Minibinder variants against TsaE

The binder covers an exposed strand of its target, the loops beside it, and a helical patch where leucines lie among glutamates. The target is the tRNA threonylcarbamoyladenosine biosynthesis protein TsaE from Planctomycetaceae. The 63-residue minibinder pairs its first strand with the target strand, backbone to backbone, and lays its first helix across the neighboring side chains. All structures and binding outcomes here are computed predictions, not measurements.

Target sequence: MLEKQLNTFLANELETLKAGRFLGMSCQEPLIVLLSGQLGAGKTTLTRGIVEGLGGVIDDVSSPTFTLIHEYQARLSVYHLDTYRLKTSAEFFELGVDELLESEAVVLIEWPELVSEYLPADRLEIEIFHQPENTRELTAQATGPTACRVLEKWRELLRDP

Starting binder: MSLRERIARALRIAERLAELFADDPEFARQMFVSIYPGPGVPPVYILVDERGEAFIVPRPRPR

Computed backbone of the complex, before any changes:
């Protein structure tokens, strides 16, 4: 159980972006990723990295925080879901977004707490914490075989890039 | 999946959003789906109007 965890410090935004790139490079098959952390902790930067690591391109365009789903074309499609504005887990499923969970894609869910107990068990759960001196701590836990394969490759890249 | 199929799926999600929040259409109008198809292809944005109908816009907000 504990052996399926990864912890690392991120000295700055560039390191957060690089960690995301290594995670994206580690994804060879569909994966569910749950992203937790305070606003401004670096979840968006990590997501940009992941898309880049999968070979995708993101314009540096910011939009209002009202977007439910961003879909990015890459080696695997990336669906970035933001459930912050939803009020119940029933709303999440009534929208039909569960179809995305079965697709050939990396599905990133920010603010996953509302829905996490209803999602497939094989996932990568990531949390980013603010730390002193504007640094971040990232923790990750793999909860199934696909997530474990990705986590091990990700750990290798973070250790010896 | 083709871009047309991805857009069709996003429109279905937007229609469900409109149905789910029929009693609060202002809330539904504040949420949208975006598709970034890749280099050289404009993003697709899907919104819900005041009547609860899903529609496509080229860019919902400038940056």
């Amino acid at each position: 159980m504990l052996e399926k965890q990864l912890n690392t410090f991120l000295a700055n935004e560039l390191e957060t972006l690089k960690a995301g790139r290594f995670l994206g490079m580690s994804c060879q098959e569909p994966l569910i990723v749950l992203l937790s952390g305070q606003l401004g902790a670096g979840k968006t930067t990590l997501t940009r990295g992941i898309v880049e690591g999968l070979g995708g391109v993101i314009d540096d365009v910011s939009s209002p925080t009202f977007t439910l789903i961003h879909e990015y074309q890459a080696r695997l499609s990336v669906y970035h879901l933001d459930t912050y504005r939803l009020k119940t887990s029933a709303e999440f499923f009534e929208l039909g977004v569960d179809e995305l969970l079965e697709s050939e894609a990396v599905v990133l869910i920010e603010w996953p707490e509302l829905v996490s107990e209803y999602l497939p068990a094989d996932r990568l759960e990531i949390e980013i914490f603010h730390q002193p001196e504007n640094t971040r701590e990232l923790t990750a836990q793999a909860t199934g075989p696909t997530a474990c394969r990705v986590l091990e490759k990700w750990r290798e890249l973070l250790r010896d890039p | 999946m083709s871009l047309r199929e991805r857009i069709a799926r996003a429109l279905r999600i937007a229609e469900r959003l409109a149905e789910l929040f029929a009693d609060d259409p202002e809330f539904a109008r504040q949420m949208f789906v975006s598709i970034y198809p890749g280099p050289g292809v404009p993003p697709v944005y899907i919104l819900v109007d005041e009547r609860g109908e899903a529609f496509i816009v080229p860019r919902p907000r400038p940056r």

Each trial makes one change to the current lead, the best design up to that point.

Trial 1. L20W: predicted binding deteriorates versus the current lead, here the starting binder. Leu20, in the binder's first helix, rests against target Glu91, Glu94 and Leu95. The tryptophan variant cannot be placed reliably, so its contacts are unknown, but the ring may be too bulky for this spot. Leucine stays.

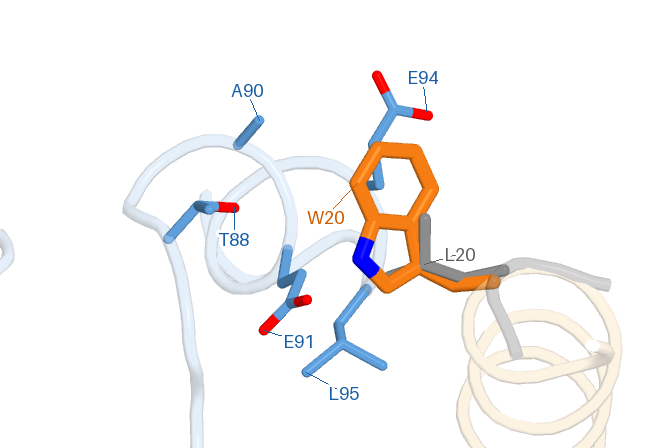
L20W near target Glu91, Glu94 and Leu95, with the old side chain gray, the new one orange and target residues blue. Dashes in these pictures mark polar contacts in a single prediction; only those that persist from model to model count as bonds in the text.

Trial 2. The predicted affinity of the R6K variant, set against the current lead, comes out even. On the binder's first helix, lysine reproduces arginine's salt bridge to target Glu71 and hydrogen bond to target Gln73. Either long, positive side chain seems to serve, and Arg6 is retained.

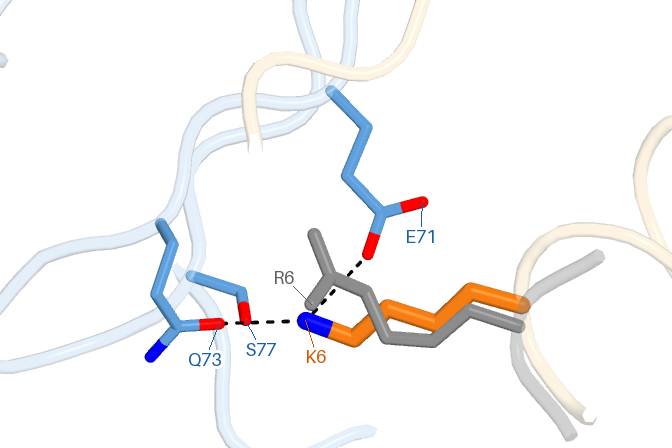
R6K beside target Glu71, Gln73 and Ser77.

Trial 3. Mutant M31A; modelled target binding is preserved. Met31, in a binder loop, lies against target Leu68 and Arg85, whereas alanine only grazes target Phe66. Other contacts shift too, including loss of the hydrogen bond from binder Ser34 to target His70. The methionine's packing appears dispensable, but the change is not adopted.

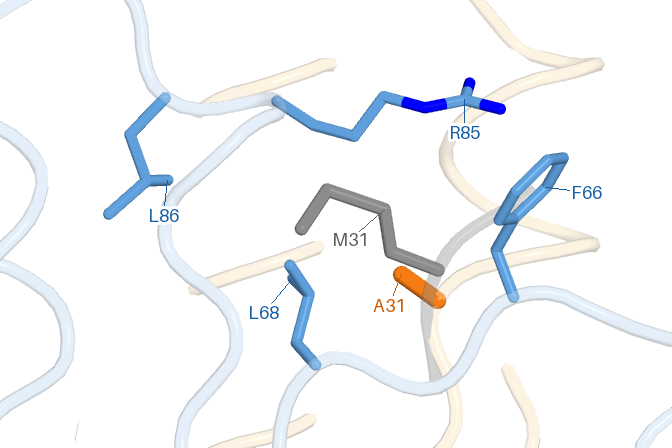
M31A among target Phe66, Leu68, Arg85 and Leu86.

Trial 4. L17A: predicted binding improves over the current lead. Leu17 in the binder's first helix presses on target Leu95, which alanine hardly reaches. Binder Ile13 gains contact with target Val97, while binder Arg12, Phe21 and Met31 lose contacts. A smaller side chain may let the helix settle differently, though the contacts alone do not explain the gain. Ala17 is carried forward.

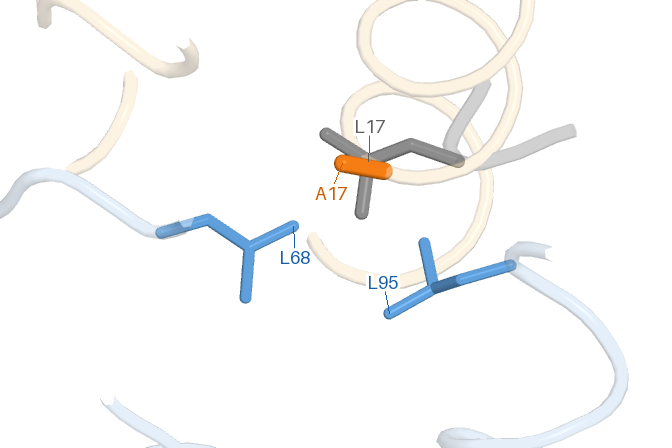
L17A beside target Leu68 and Leu95.

Trial 5. The computed affinity of the I35R variant comes out far behind that of the current lead. Ile35 sits in the binder's pairing strand, against target Glu71. Arginine might seem a natural partner for glutamate, yet the variant has no dependable binding arrangement. Binder Arg6 and Arg9 already engage that glutamate, so another long, positive side chain could crowd and repel them. Isoleucine stays.

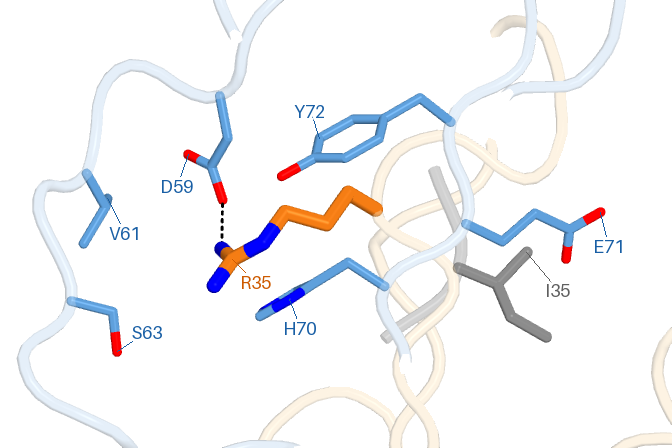
I35R near target His70, Glu71 and Tyr72.

Trial 6. Mutant F27R; predicted target binding is enhanced. Phe27, in the binder's second helix, leans on target Arg85. Arginine instead hydrogen-bonds to that residue's backbone, forms a salt bridge with target Glu91 and lies along target Lys87. The new polar bonds plausibly outweigh repulsion from the lysine. Elsewhere, binder Phe21 and Met31 regain packing while Ile13 loses some. Arg27 joins the current lead.

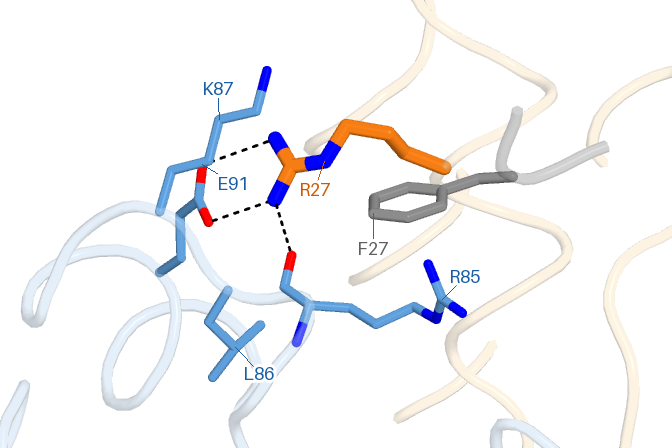
F27R with target Arg85, Lys87 and Glu91, the old binder overlaid on the new pose.

Trial 7. R59L: predicted binding holds steady versus the current lead. Arg59, in the loop near the binder's C terminus, only brushes target Val61, and leucine makes no lasting contact. There seems to be little to lose here, and arginine is kept.

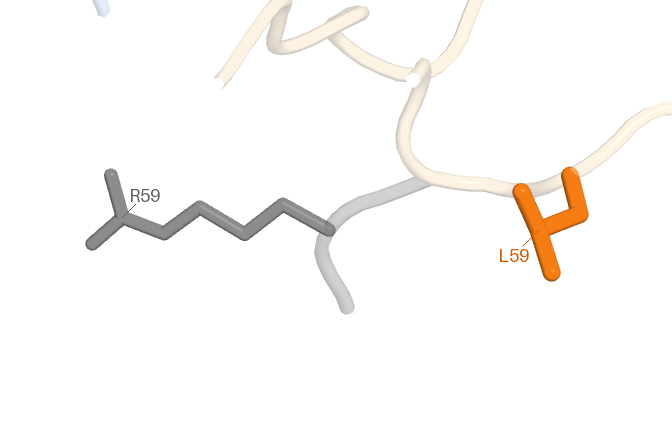
R59L, the old binder overlaid on the new pose, with no target residue close enough to draw.

Trial 8. The modelled affinity of the Y45Q variant, set against the current lead, comes out even. Tyr45 in the binder's second strand has no consistent target contact at this stage, and glutamine just skims target Ser63 and Pro64. Binder Pro39 also loses contact with target Val57, at no evident cost. Tyrosine remains.

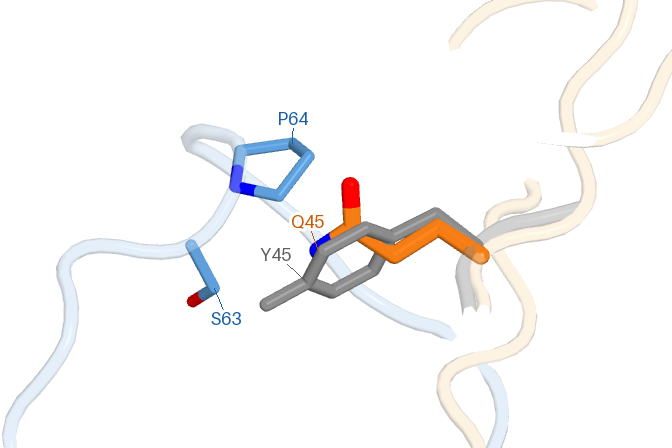
Y45Q beside target Ser63 and Pro64.

Trial 9. Mutant R59Q; computed target binding is preserved. Glutamine gives up the faint contact between binder Arg59 and target Val61. A polar replacement fares like the hydrophobic leucine, suggesting that this loop position contributes little. The current lead is unchanged.

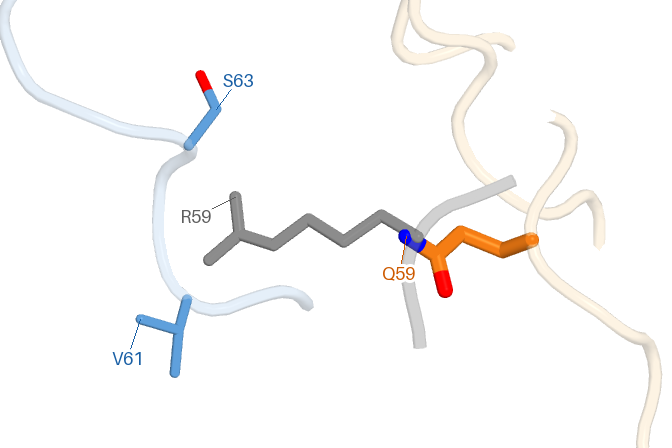
R59Q near target Val61 and Ser63.

Trial 10. R16N: expected binding holds steady versus the current lead. In the binder's first helix, asparagine keeps arginine's packing against target Leu95 and the hydrogen bond to its backbone, but loses the salt bridge to target Glu99. Binder Arg12 picks up that glutamate, which may compensate. Arg16 is retained.

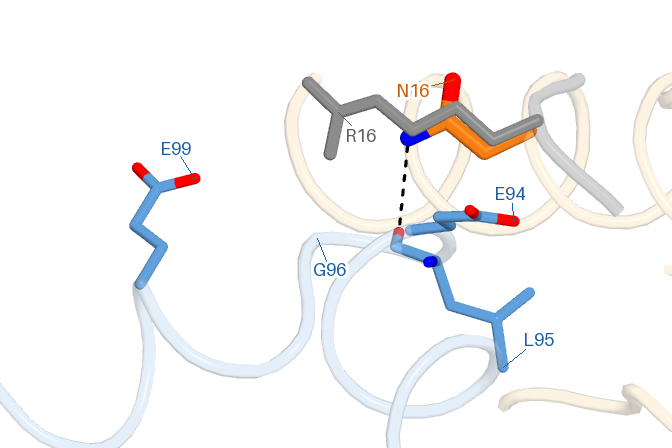
R16N beside target Glu94, Leu95, Gly96 and Glu99.

Trial 11. The predicted affinity of the R61E variant comes out level with that of the current lead. Neither side chain makes sustained contact with the target from the binder's tail, probably why reversing the charge matters so little. The change is set aside.

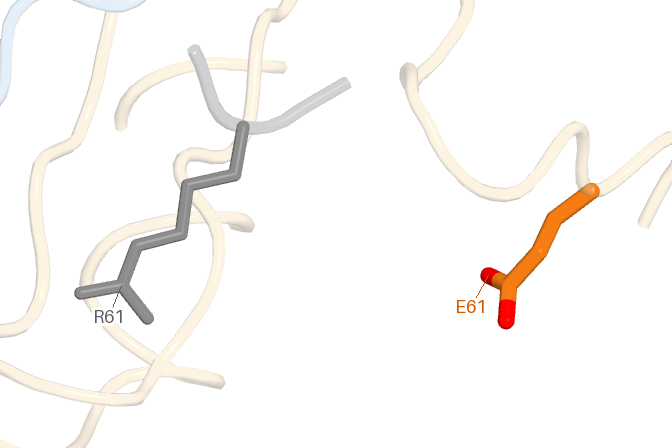
R61E, the old binder overlaid on the new pose, with no target residue in drawing range.

Trial 12. Mutant R9M; predicted target binding is diminished. Arg9 in the binder's first helix forms a salt bridge with target Glu71, hydrogen-bonds to target Tyr79, and lies against that tyrosine and target Leu100. Methionine keeps only the leucine contact. It seems to replace arginine's hydrocarbon stem but not its charged tip, so Arg9 stays.

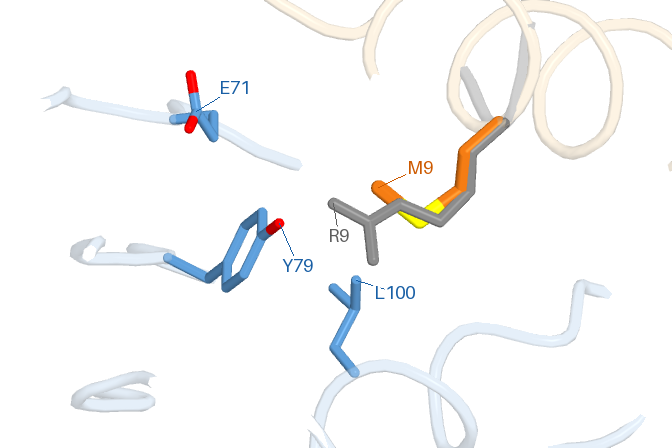
R9M among target Glu71, Tyr79 and Leu100.

Trial 13. F32S: modelled binding improves over the current lead. Phe32, in the loop just before the binder's pairing strand, rests on target Phe66 and Thr67. Serine trades that packing for a hydrogen bond to the backbone of target Phe66, while the main-chain bonds to target Leu68 and Ile69 persist. A small hydroxyl may suit this exposed backbone better than a ring. Ser32 is carried forward.

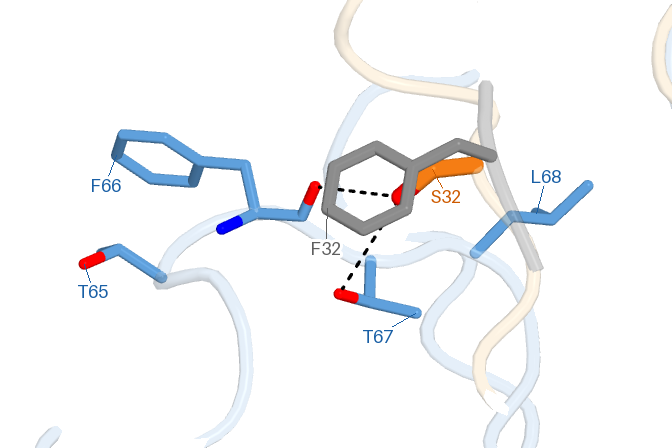
F32S beside target Thr65, Phe66, Thr67 and Leu68.

Trial 14. The computed affinity of R59L, now set against the current lead containing Ser32, comes out even. Neither arginine nor leucine holds a target contact from this binder loop, consistent with the earlier trials here. Arg59 remains.

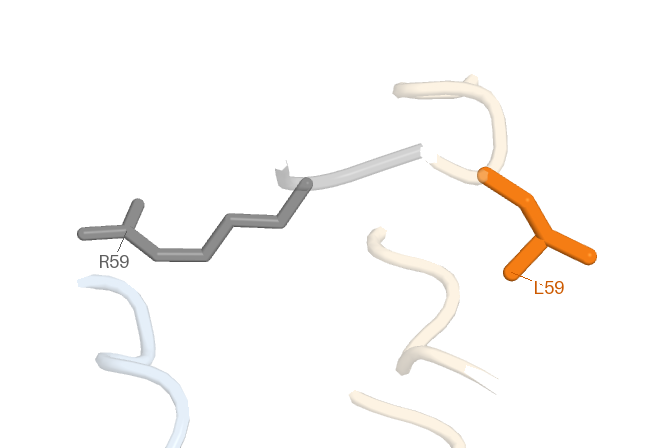
R59L, the old binder overlaid on the new pose, with no target residue near enough to show.

Trial 15. Mutant R27A; expected target binding is diminished. Alanine in the binder's second helix loses arginine's contacts with target Arg85, Lys87 and Glu91. Binder Gln30 gains a hydrogen bond to target Arg85 and binder Ile13 meets target Val97, apparently without making up the loss. This suggests that F27R helps through arginine's own bonds, beyond simply removing the ring. Arg27 stays.

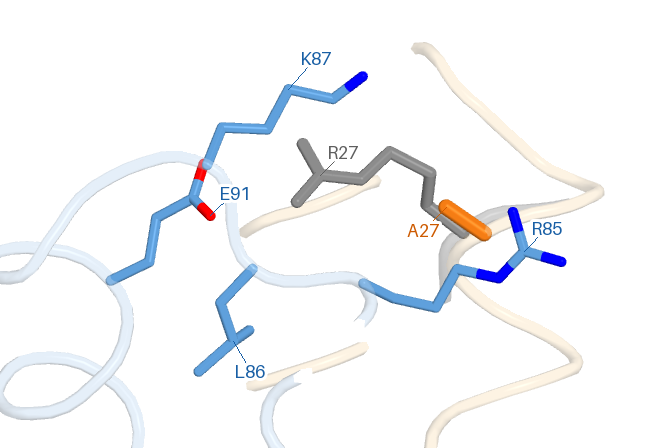
R27A with target Arg85, Lys87 and Glu91, the old binder overlaid on the new pose.

Trial 16. P62M: predicted binding holds steady versus the current lead. Neither proline nor methionine settles against the target from the binder's tail, so the hydrophobic replacement appears to have nothing to grip. The change is not kept.

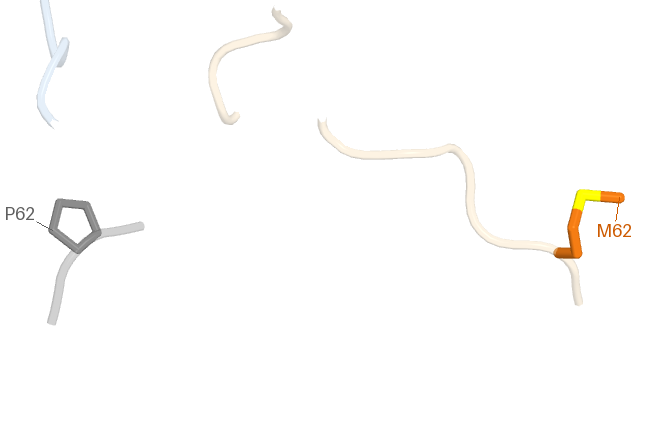
P62M, the old binder overlaid on the new pose, with no target residue close enough to draw.

The best design overall carries L17A/F27R/F32S. It is predicted to bind far better than the starting binder, and its interface is modelled with confidence.

Final binder: MSLRERIARALRIAERAAELFADDPERARQMSVSIYPGPGVPPVYILVDERGEAFIVPRPRPR

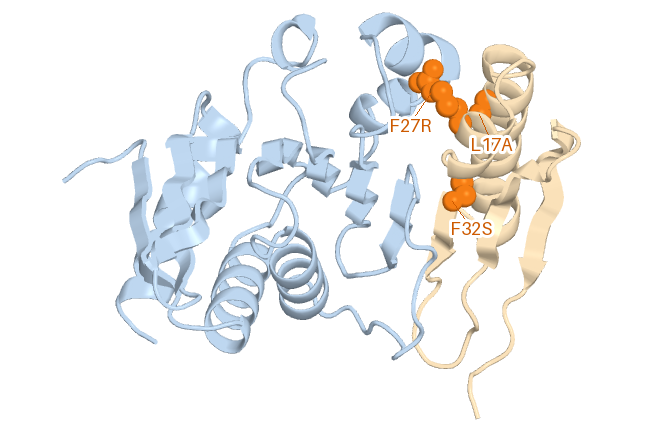
The final complex, target pale blue and binder pale orange, with the side chains changed by L17A/F27R/F32S as orange spheres.

The predictions favor a binder whose Ser32, Ser34 and Tyr36 pair through their backbones with the target stretch from Leu68 to Gln73. Around that pairing, they favor positive side chains that reach target glutamates: binder Arg9 and either arginine or lysine at position 6 for target Glu71, and binder Arg27 for target Glu91. Small residues are preferred at binder positions 17 and 32, alanine near target Leu95 and serine bonding to the backbone of target Phe66.

The predictions also favor keeping aliphatic packing at binder Leu20 and Ile35. The changes to avoid are tryptophan at 20, methionine at 9, alanine at 27 and, above all, arginine at 35. Binder positions 16, 31 and 45 tolerate the replacements tried, and the changes at 59, 61 and 62 in its tail offer no predicted gain.